The binder covers a surface made mostly of β-strands, with a few adjoining loops, on a single-stranded DNA-binding protein from a Saprospiraceae bacterium. The binder is a nanobody, and its residues, like the target's, are numbered sequentially along the chain. All structures and binding outcomes described here are computer predictions, not measurements.

Target: MVSFKNKVQLIGYIGQEVQLRKLNNGTSVATISLATNNSYKKANGEVVKTTDWHTLIAWGRTAELFHELTGKGKQVAICGQLRYNTYNDKNGKPQRTTQIFVQEFLVLSPADKHSSK

Starting nanobody: QVQLVESGGGLVQAGGSLRLSCAASGNISNPQDVGWYRQTPGSQRELVATIGAKDLDTAGNTNYVDSVKGRFTISGDNAKNTVYLQMSSLKPEDTAVYYCNLITYDEDEDNYYFYWGQGTQVTVSS

Predicted complex (target, then binder):
Amino acid sequence: MVSFKNKVQLIGYIGQEVQLRKLNNGTSVATISLATNNSYKKANGEVVKTTDWHTLIAWGRTAELFHELTGKGKQVAICGQLRYNTYNDKNGKPQRTTQIFVQEFLVLSPADKHSSK
Amino acid sequence: QVQLVESGGGLVQAGGSLRLSCAASGNISNPQDVGWYRQTPGSQRELVATIGAKDLDTAGNTNYVDSVKGRFTISGDNAKNTVYLQMSSLKPEDTAVYYCNLITYDEDEDNYYFYWGQGTQVTVSS
């Protein structure tokens, strides 16, 4: 299976608690906030650090696993698809929000067991 | 083409009440759930309340986050394709942009869709 048509990969940190919601049909959905950190150097040599925030949506089993295995501060790698929602604002002007539907994820935070208590 | 339009936000004193509305229009196929989220600057949207799309008239199958239980009520009017959030005993920490959310399911594609409105500002002053 080839996914060249729409594929996003990100590595970042979970920003807040993963919000798990169960629909009335029994399907789970998770909403995840992911931070990716960037830096650049100004002409005067000053280093500027910025953070980009991404909205991730996970469905079904992936949502449940994301909620169970991750949390605020955990580093994850994700693979998913860009999805867009278009709406008109109160002034009638078209606006667009971007979401990433998670297909797969990998927890990158250490599973170090020497500190168990 | 699904459109969600929130209204009813504004400035209110602590202890006051507001009723938010979310009107849905367009080709809405197989709606599953409707929810309200809220967002403060610098934070992600957080879930506030949900209601099943088939339970709009009965207020059945509702869920609330702990911070709003007993103060907020989600309900709907199926005939108007509208969902409401009745907010009572408002606190300054309820200040946020409130967003309506609609989840639909496309049986042909076996896919869900997650739609947002534009948001409506609620400001609670002390």
């Amino acid at each position: 299976m080839v996914s060249f048509k729409n594929k996003v990969q990100l590595i970042g940190y979970i920003g807040q608690e993963v919000q798990l919601r169960k629909l009335n049909n029994g399907t789970s959905v998770a909403t995840i906030s992911l931070a990716t950190n960037n830096s650049y150097k100004k002409a005067n040599g000053e280093v500027v650090k910025t953070t980009d925030w991404h909205t991730l949506i996970a469905w079904g089993r992936t949502a449940e696993l994301f909620h169970e295995l991750t949390g605020k501060g955990k580093q994850v790698a994700i693979c998913g698809q860009l999805r867009y929602n278009t709406y008109n604002d109160k002034n009638g002007k078209p606006q667009r929000t971007t979401q990433i539907f998670v297909q797969e994820f990998l927890v990158l935070s250490p599973a170090d067991k020497h500190s168990s208590k | 083409q699904v459109q969600l339009v929130e209204s009813g936000g504004g400035l209110v004193q602590a202890g006051g009440s507001l009723r938010l509305s979310c009107a849905a229009s367009g080709n809405i196929s197989n709606p599953q759930d409707v929810g309200w989220y809220r967002q403060t600057p610098g934070s992600q949207r957080e879930l506030v309340a949900t209601i099943g799309a088939k339970d709009l008239d009965t207020a059945g199958n509702t869920n609330y986050v702990d911070s709003v239980k007993g103060r907020f009520t989600i309900s709907g009017d199926n005939a108007k394709n509208t969902v409401y959030l009745q907010m009572s005993s408002l606190k300054p920490e309820d200040t946020a942009v409130y967003y309506c959310n609609l989840i639909t399911y496309d049986e042909d594609e076996d896919n869900y869709y997650f739609y947002w409105g534009q948001g409506t500002q609620v400001t609670v002053s002390s």

Each variant carries mutations in the nanobody and is compared with the reference, the best design up to that point.

## Variant 1: T50W, A53H, I103Y

These mutations leave the nanobody a far weaker predicted binder, with no reliable pose. In the reference, T50 in CDR2 rests against target R21, A53 grazes target N24, and I103 in CDR3 packs against target L23 and W59. All three replacements are bulkier, so crowding is plausible, though no single one can be blamed.

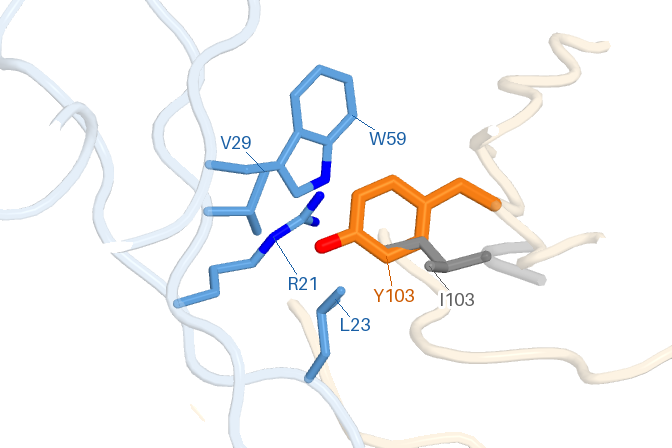
I103Y near target R21, L23, V29 and W59, with the old side chain gray, the new one orange and target residues blue. Here and below, any dashes link polar atoms that lie close in one sampled model; the text goes by what most predictions agree on, which may be fewer bonds.

## Variant 2: V34Y, D55Q, N101S

Consider V34Y, D55Q and N101S. Relative to the reference, predicted affinity is raised. The mutated positions do not explain why: Y34 makes no lasting contact, Q55 still only brushes target N24, and S101 gives up a hydrogen bond to target R21. Elsewhere, Q32, Q44 and I103 gain packing against target L23, W53 and V29, respectively, while D33, L47 and N61 lose contacts. All three mutations carry forward.

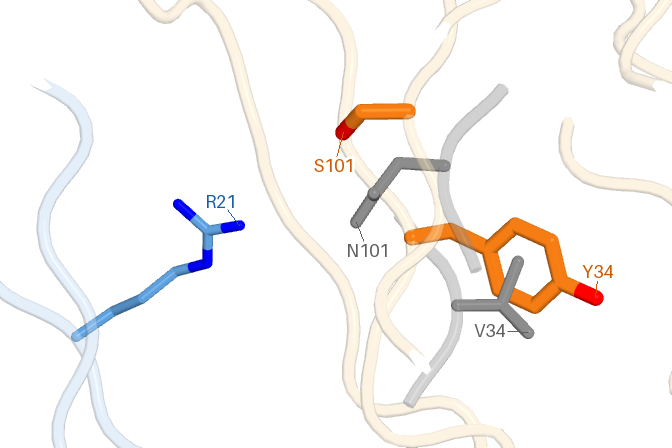
N101S and V34Y beside target R21.

## Variant 3: D33I, T50A

The nanobody with D33I and T50A should bind far less avidly than the reference, and no dependable pose emerges. In the current reference, D33 in CDR1 forms a salt bridge with target R21 and packs against target L23. Isoleucine removes that charge, and alanine at 50 offers R21 less surface, so both mutations may undercut the same arginine.

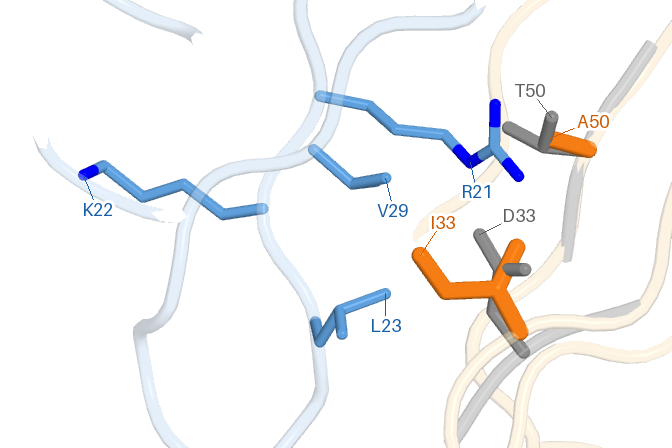
D33I and T50A, laid onto the reference pose, near target R21, L23 and V29.

## Variant 4: Y105W, Y112N

There is reason to expect that these two CDR3 mutations make binding weaker. W105 packs against target N25, which Y105 only skims. However, Y112 lies against target L23, T27 and W59, hydrogen bonds to N25 and T27, and reaches R83 through its backbone. N112 keeps only the W59 contact, a loss that probably outweighs the gain at 105.

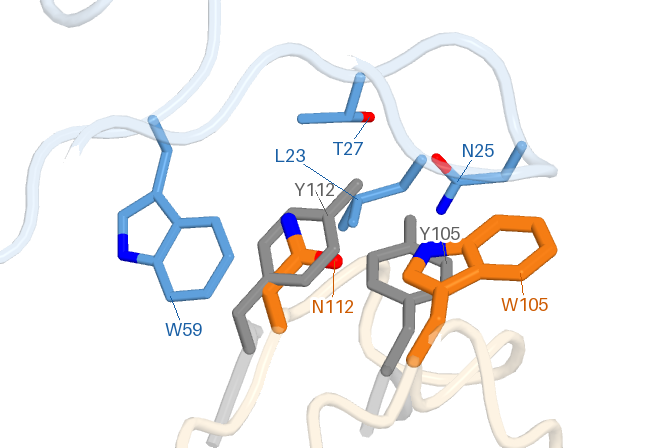
Y112N and Y105W with target L23, N25, T27 and W59.

## Variant 5: N111D, Y115R

With N111D and Y115R in place, predicted binding is stronger than for the reference. N111 has no stable partner, whereas the similarly shaped but negative D111 forms a salt bridge with target R83. R115 packs against target N85 as the tyrosine does, and F114 adds contact with target T31. The charge pair is a likely contributor, although it is not tested alone. Both CDR3 mutations join the reference.

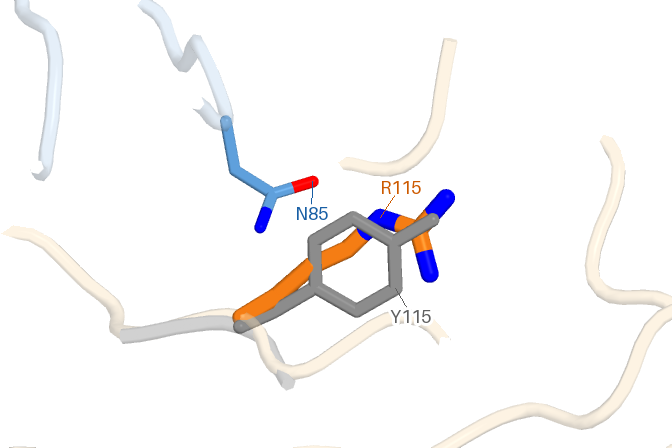
Y115R beside target N85.

## Variant 6: D33N, Y113R

Provided D33N and Y113R are present, the nanobody's hold is predicted to loosen sharply, leaving no well-defined pose. Asparagine keeps the shape of D33 but lacks the charge that pairs with target R21. Y113 lies at the fringe of target R83, where another arginine could be repelled. Either change could be responsible.

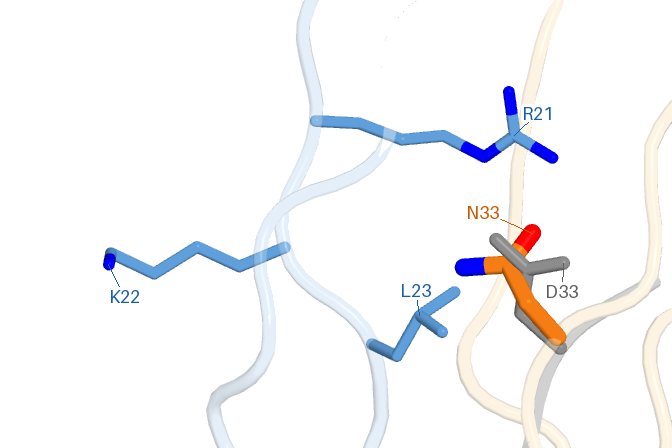
D33N, laid onto the reference pose, near target R21, K22 and L23.

## Variant 7: D33E, I103K

This pair leaves the nanobody a much weaker binder in the model, without a trustworthy pose. Glutamate retains the charge of D33 but extends it by one carbon. Lysine brings a positive charge to where I103 sits among target L23, V29 and W59, a hydrophobic patch that is likely to accommodate it poorly.

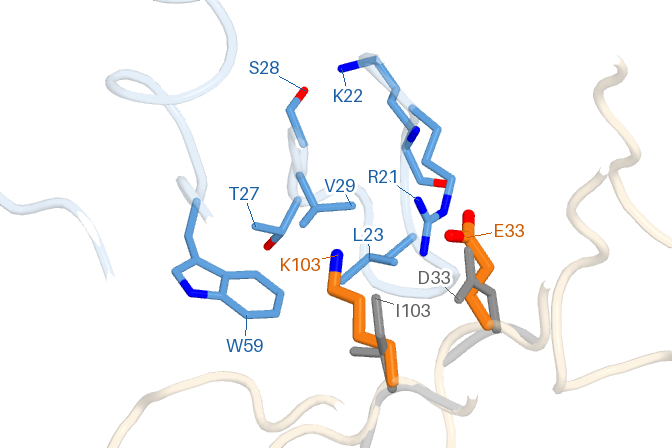
I103K and D33E, laid onto the reference pose, near target R21, L23, V29 and W59.

## Variant 8: I103Q, D111Y

Consider I103Q with D111Y. Predicted affinity is greatly lowered, and the binding position becomes uncertain. Glutamine offers a polar amide to the hydrophobic patch that I103 covers, while tyrosine cannot reproduce the salt bridge from D111 to target R83. The two effects cannot be separated.

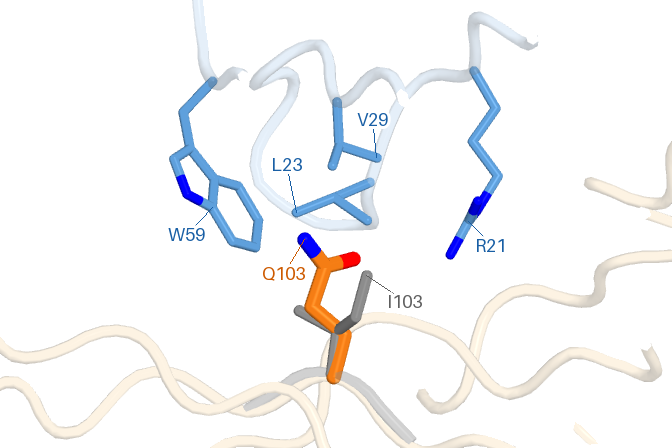
I103Q, laid onto the reference pose, near target L23, V29 and W59.

## Variant 9: G52T, I103L

The nanobody with G52T and I103L should bind much less avidly, and it has no convincing pose. Leucine is as hydrophobic as isoleucine but branches differently, so the fit against target L23, V29 and W59 may depend on shape. Alternatively, adding a side chain at G52, which just reaches target N24, may strain CDR2.

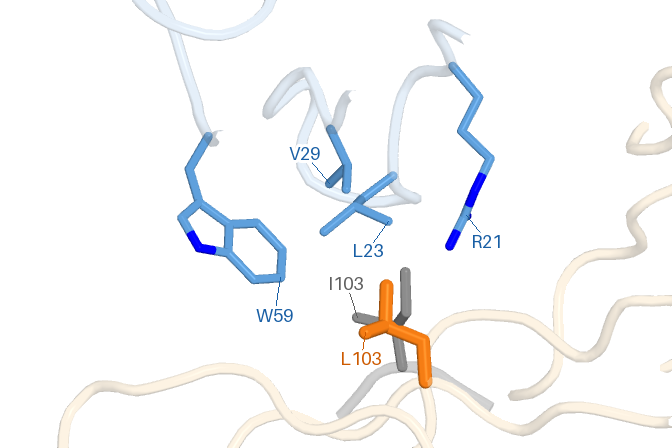
I103L with target R21, L23, V29 and W59.

## Variant 10: D33F, F114L

There is reason to expect that D33F and F114L make binding far weaker, and the model settles on no pose. F114 in CDR3 packs against target T31, I57, W59 and Q99, while its backbone hydrogen bonds to N85 and Q99. Leucine probably fills this broad site less well, and phenylalanine at 33 cannot pair with the charge of target R21.

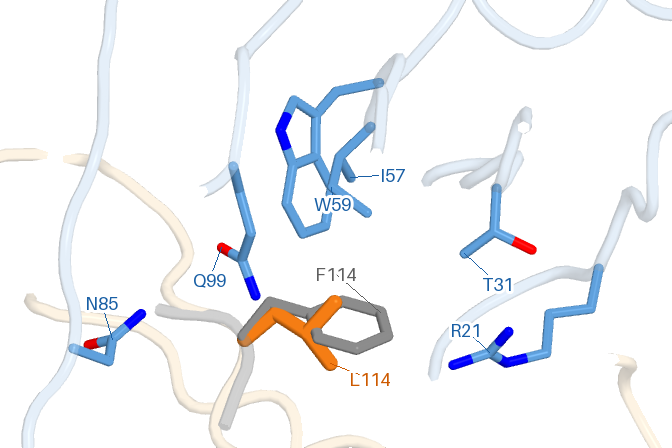
F114L, laid onto the reference pose, among target T31, I57, W59 and Q99.

## Variant 11: Q55D, F114D

With Q55D and F114D in place, predicted binding is far weaker than for the reference, with no credible pose. Q55D restores the starting residue at a position that only brushes target N24. Suspicion therefore falls mainly on F114D, which puts a small, charged group where a ring meets target I57 and W59.

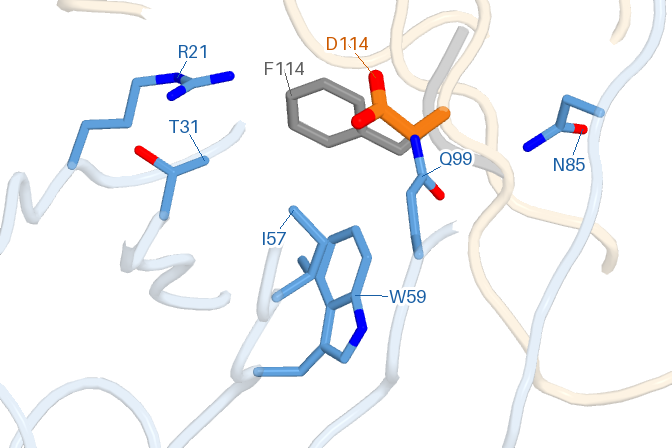
F114D, laid onto the reference pose, among target T31, I57, W59 and Q99.

## Variant 12: P31L, T50D, Y112L

Provided these three mutations are present, the nanobody's hold is expected to loosen. L31, like the proline, hardly meets target N24. D50 adds a salt bridge to target R21, and Y37 gains a hydrogen bond to target T31. L112 still contacts target L23, W59 and R83, but loses the bond to N25 and all contact with T27, and I103 slips off W59. As with Y112N, the loss of the tyrosine's hydrogen bonds may be the main cost.

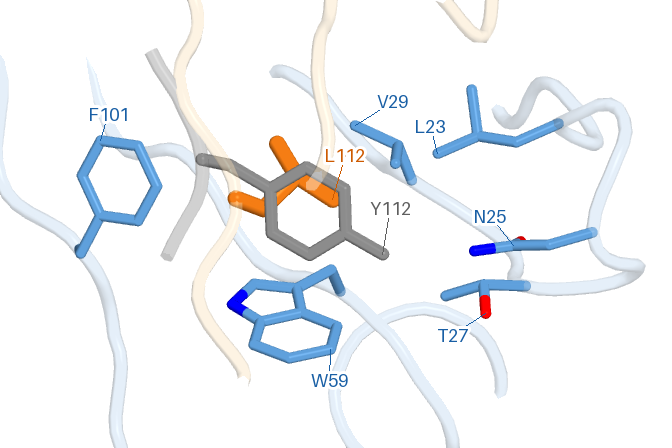
Y112L with target L23, N25, T27 and W59.

## Variant 13: Q32H, D33Q

These CDR1 mutations leave the nanobody a far weaker predicted binder, with its placement unresolved. Q32 packs against target L23 and N25 and hydrogen bonds to both the backbone and side chain of N25. A rigid histidine ring may not reproduce that geometry, and glutamine at 33 removes the charge facing target R21.

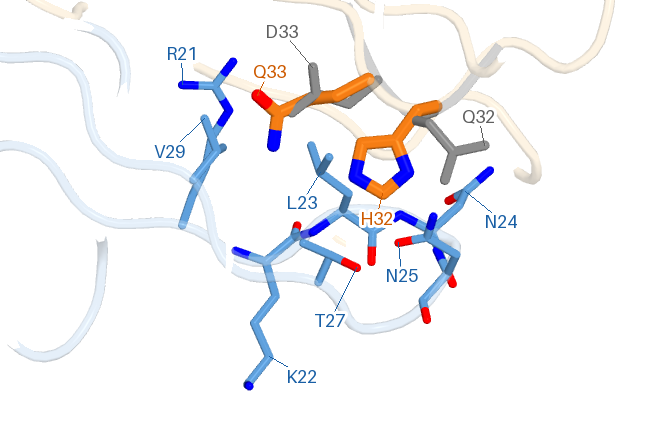
Q32H and D33Q, laid onto the reference pose, near target R21, L23 and N25.

## Variant 14: T50I, Y105T

Consider T50I with Y105T. Predicted affinity is much lowered, and no reliable pose remains. Isoleucine replaces the small, polar threonine against target R21 with a larger, nonpolar group. Y105 has only marginal contact with target N25, though it might support the shape of CDR3. These few contacts do not readily explain so large a loss.

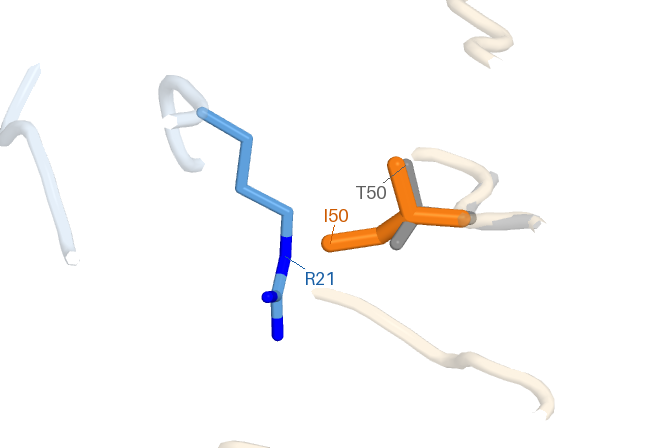
T50I, laid onto the reference pose, beside target R21.

## Variant 15: S29F, S101N

The nanobody with S29F and S101N should bind more avidly than the reference. Position 29 makes no lasting target contact with either residue, while N101, the starting residue, recovers its hydrogen bond to target R21. D33 trades its salt bridge for a hydrogen bond to the backbone of target N24. Q44 and R45 gain bonds to target E17 and Q19, and Y112 loses contact with target L23. Since an improvement also accompanies removal of N101 in variant 2, its own contribution remains uncertain. Both mutations are kept.

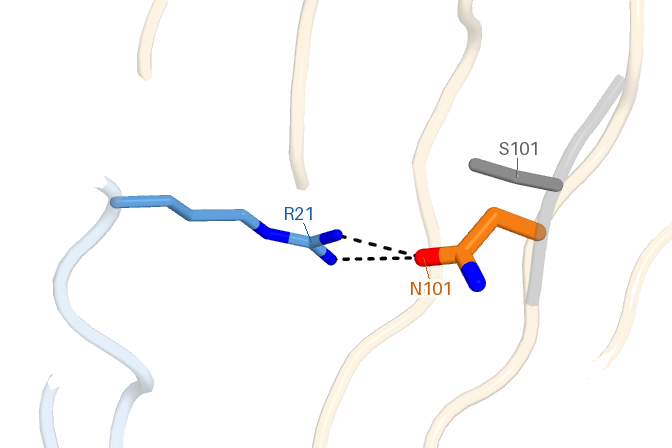
S101N beside target R21.

## The final design

Variant 15 is the best design overall. It differs from the start by S29F, V34Y, D55Q, N111D and Y115R and is predicted to bind far better, with moderate confidence in the modelled interface.

Final nanobody: QVQLVESGGGLVQAGGSLRLSCAASGNIFNPQDYGWYRQTPGSQRELVATIGAKQLDTAGNTNYVDSVKGRFTISGDNAKNTVYLQMSSLKPEDTAVYYCNLITYDEDEDDYYFRWGQGTQVTVSS

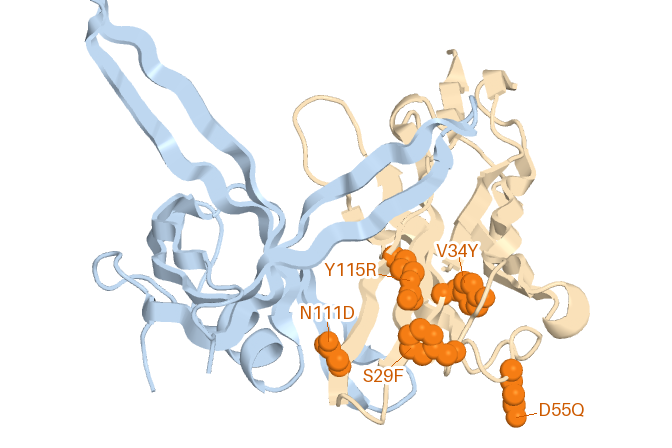
The final complex, with the target pale blue, the nanobody pale orange and side chains that differ from the start as orange spheres.

## What this target wants

The predictions favor hydrophobic side chains of the right shape over target L23, V29, I57 and W59: isoleucine at nanobody position 103 and phenylalanine at 114. Beside them, they favor tyrosine at 112, which combines packing on target W59 with hydrogen bonds to N25 and T27.

Polar residues surround this core. Target R21 is held by nanobody Y37, N101 and the backbone of Y34, with L47 and T50 packed against it. Q32 and D33 engage the target loop at N24 and N25, and an acidic residue at 111 pairs with target R83. Framework residues extend the interface, with Q44, R45 and L47 along target Q16 to Q19, and Q3 and Q118 against target Y87.

The predictions argue against charged or polar groups at 103 and 114, a smaller residue at 112, and replacement of D33 or T50, even by a residue that adds a salt bridge. Because every variant combines mutations, these preferences are inferences from recurring patterns rather than isolated effects.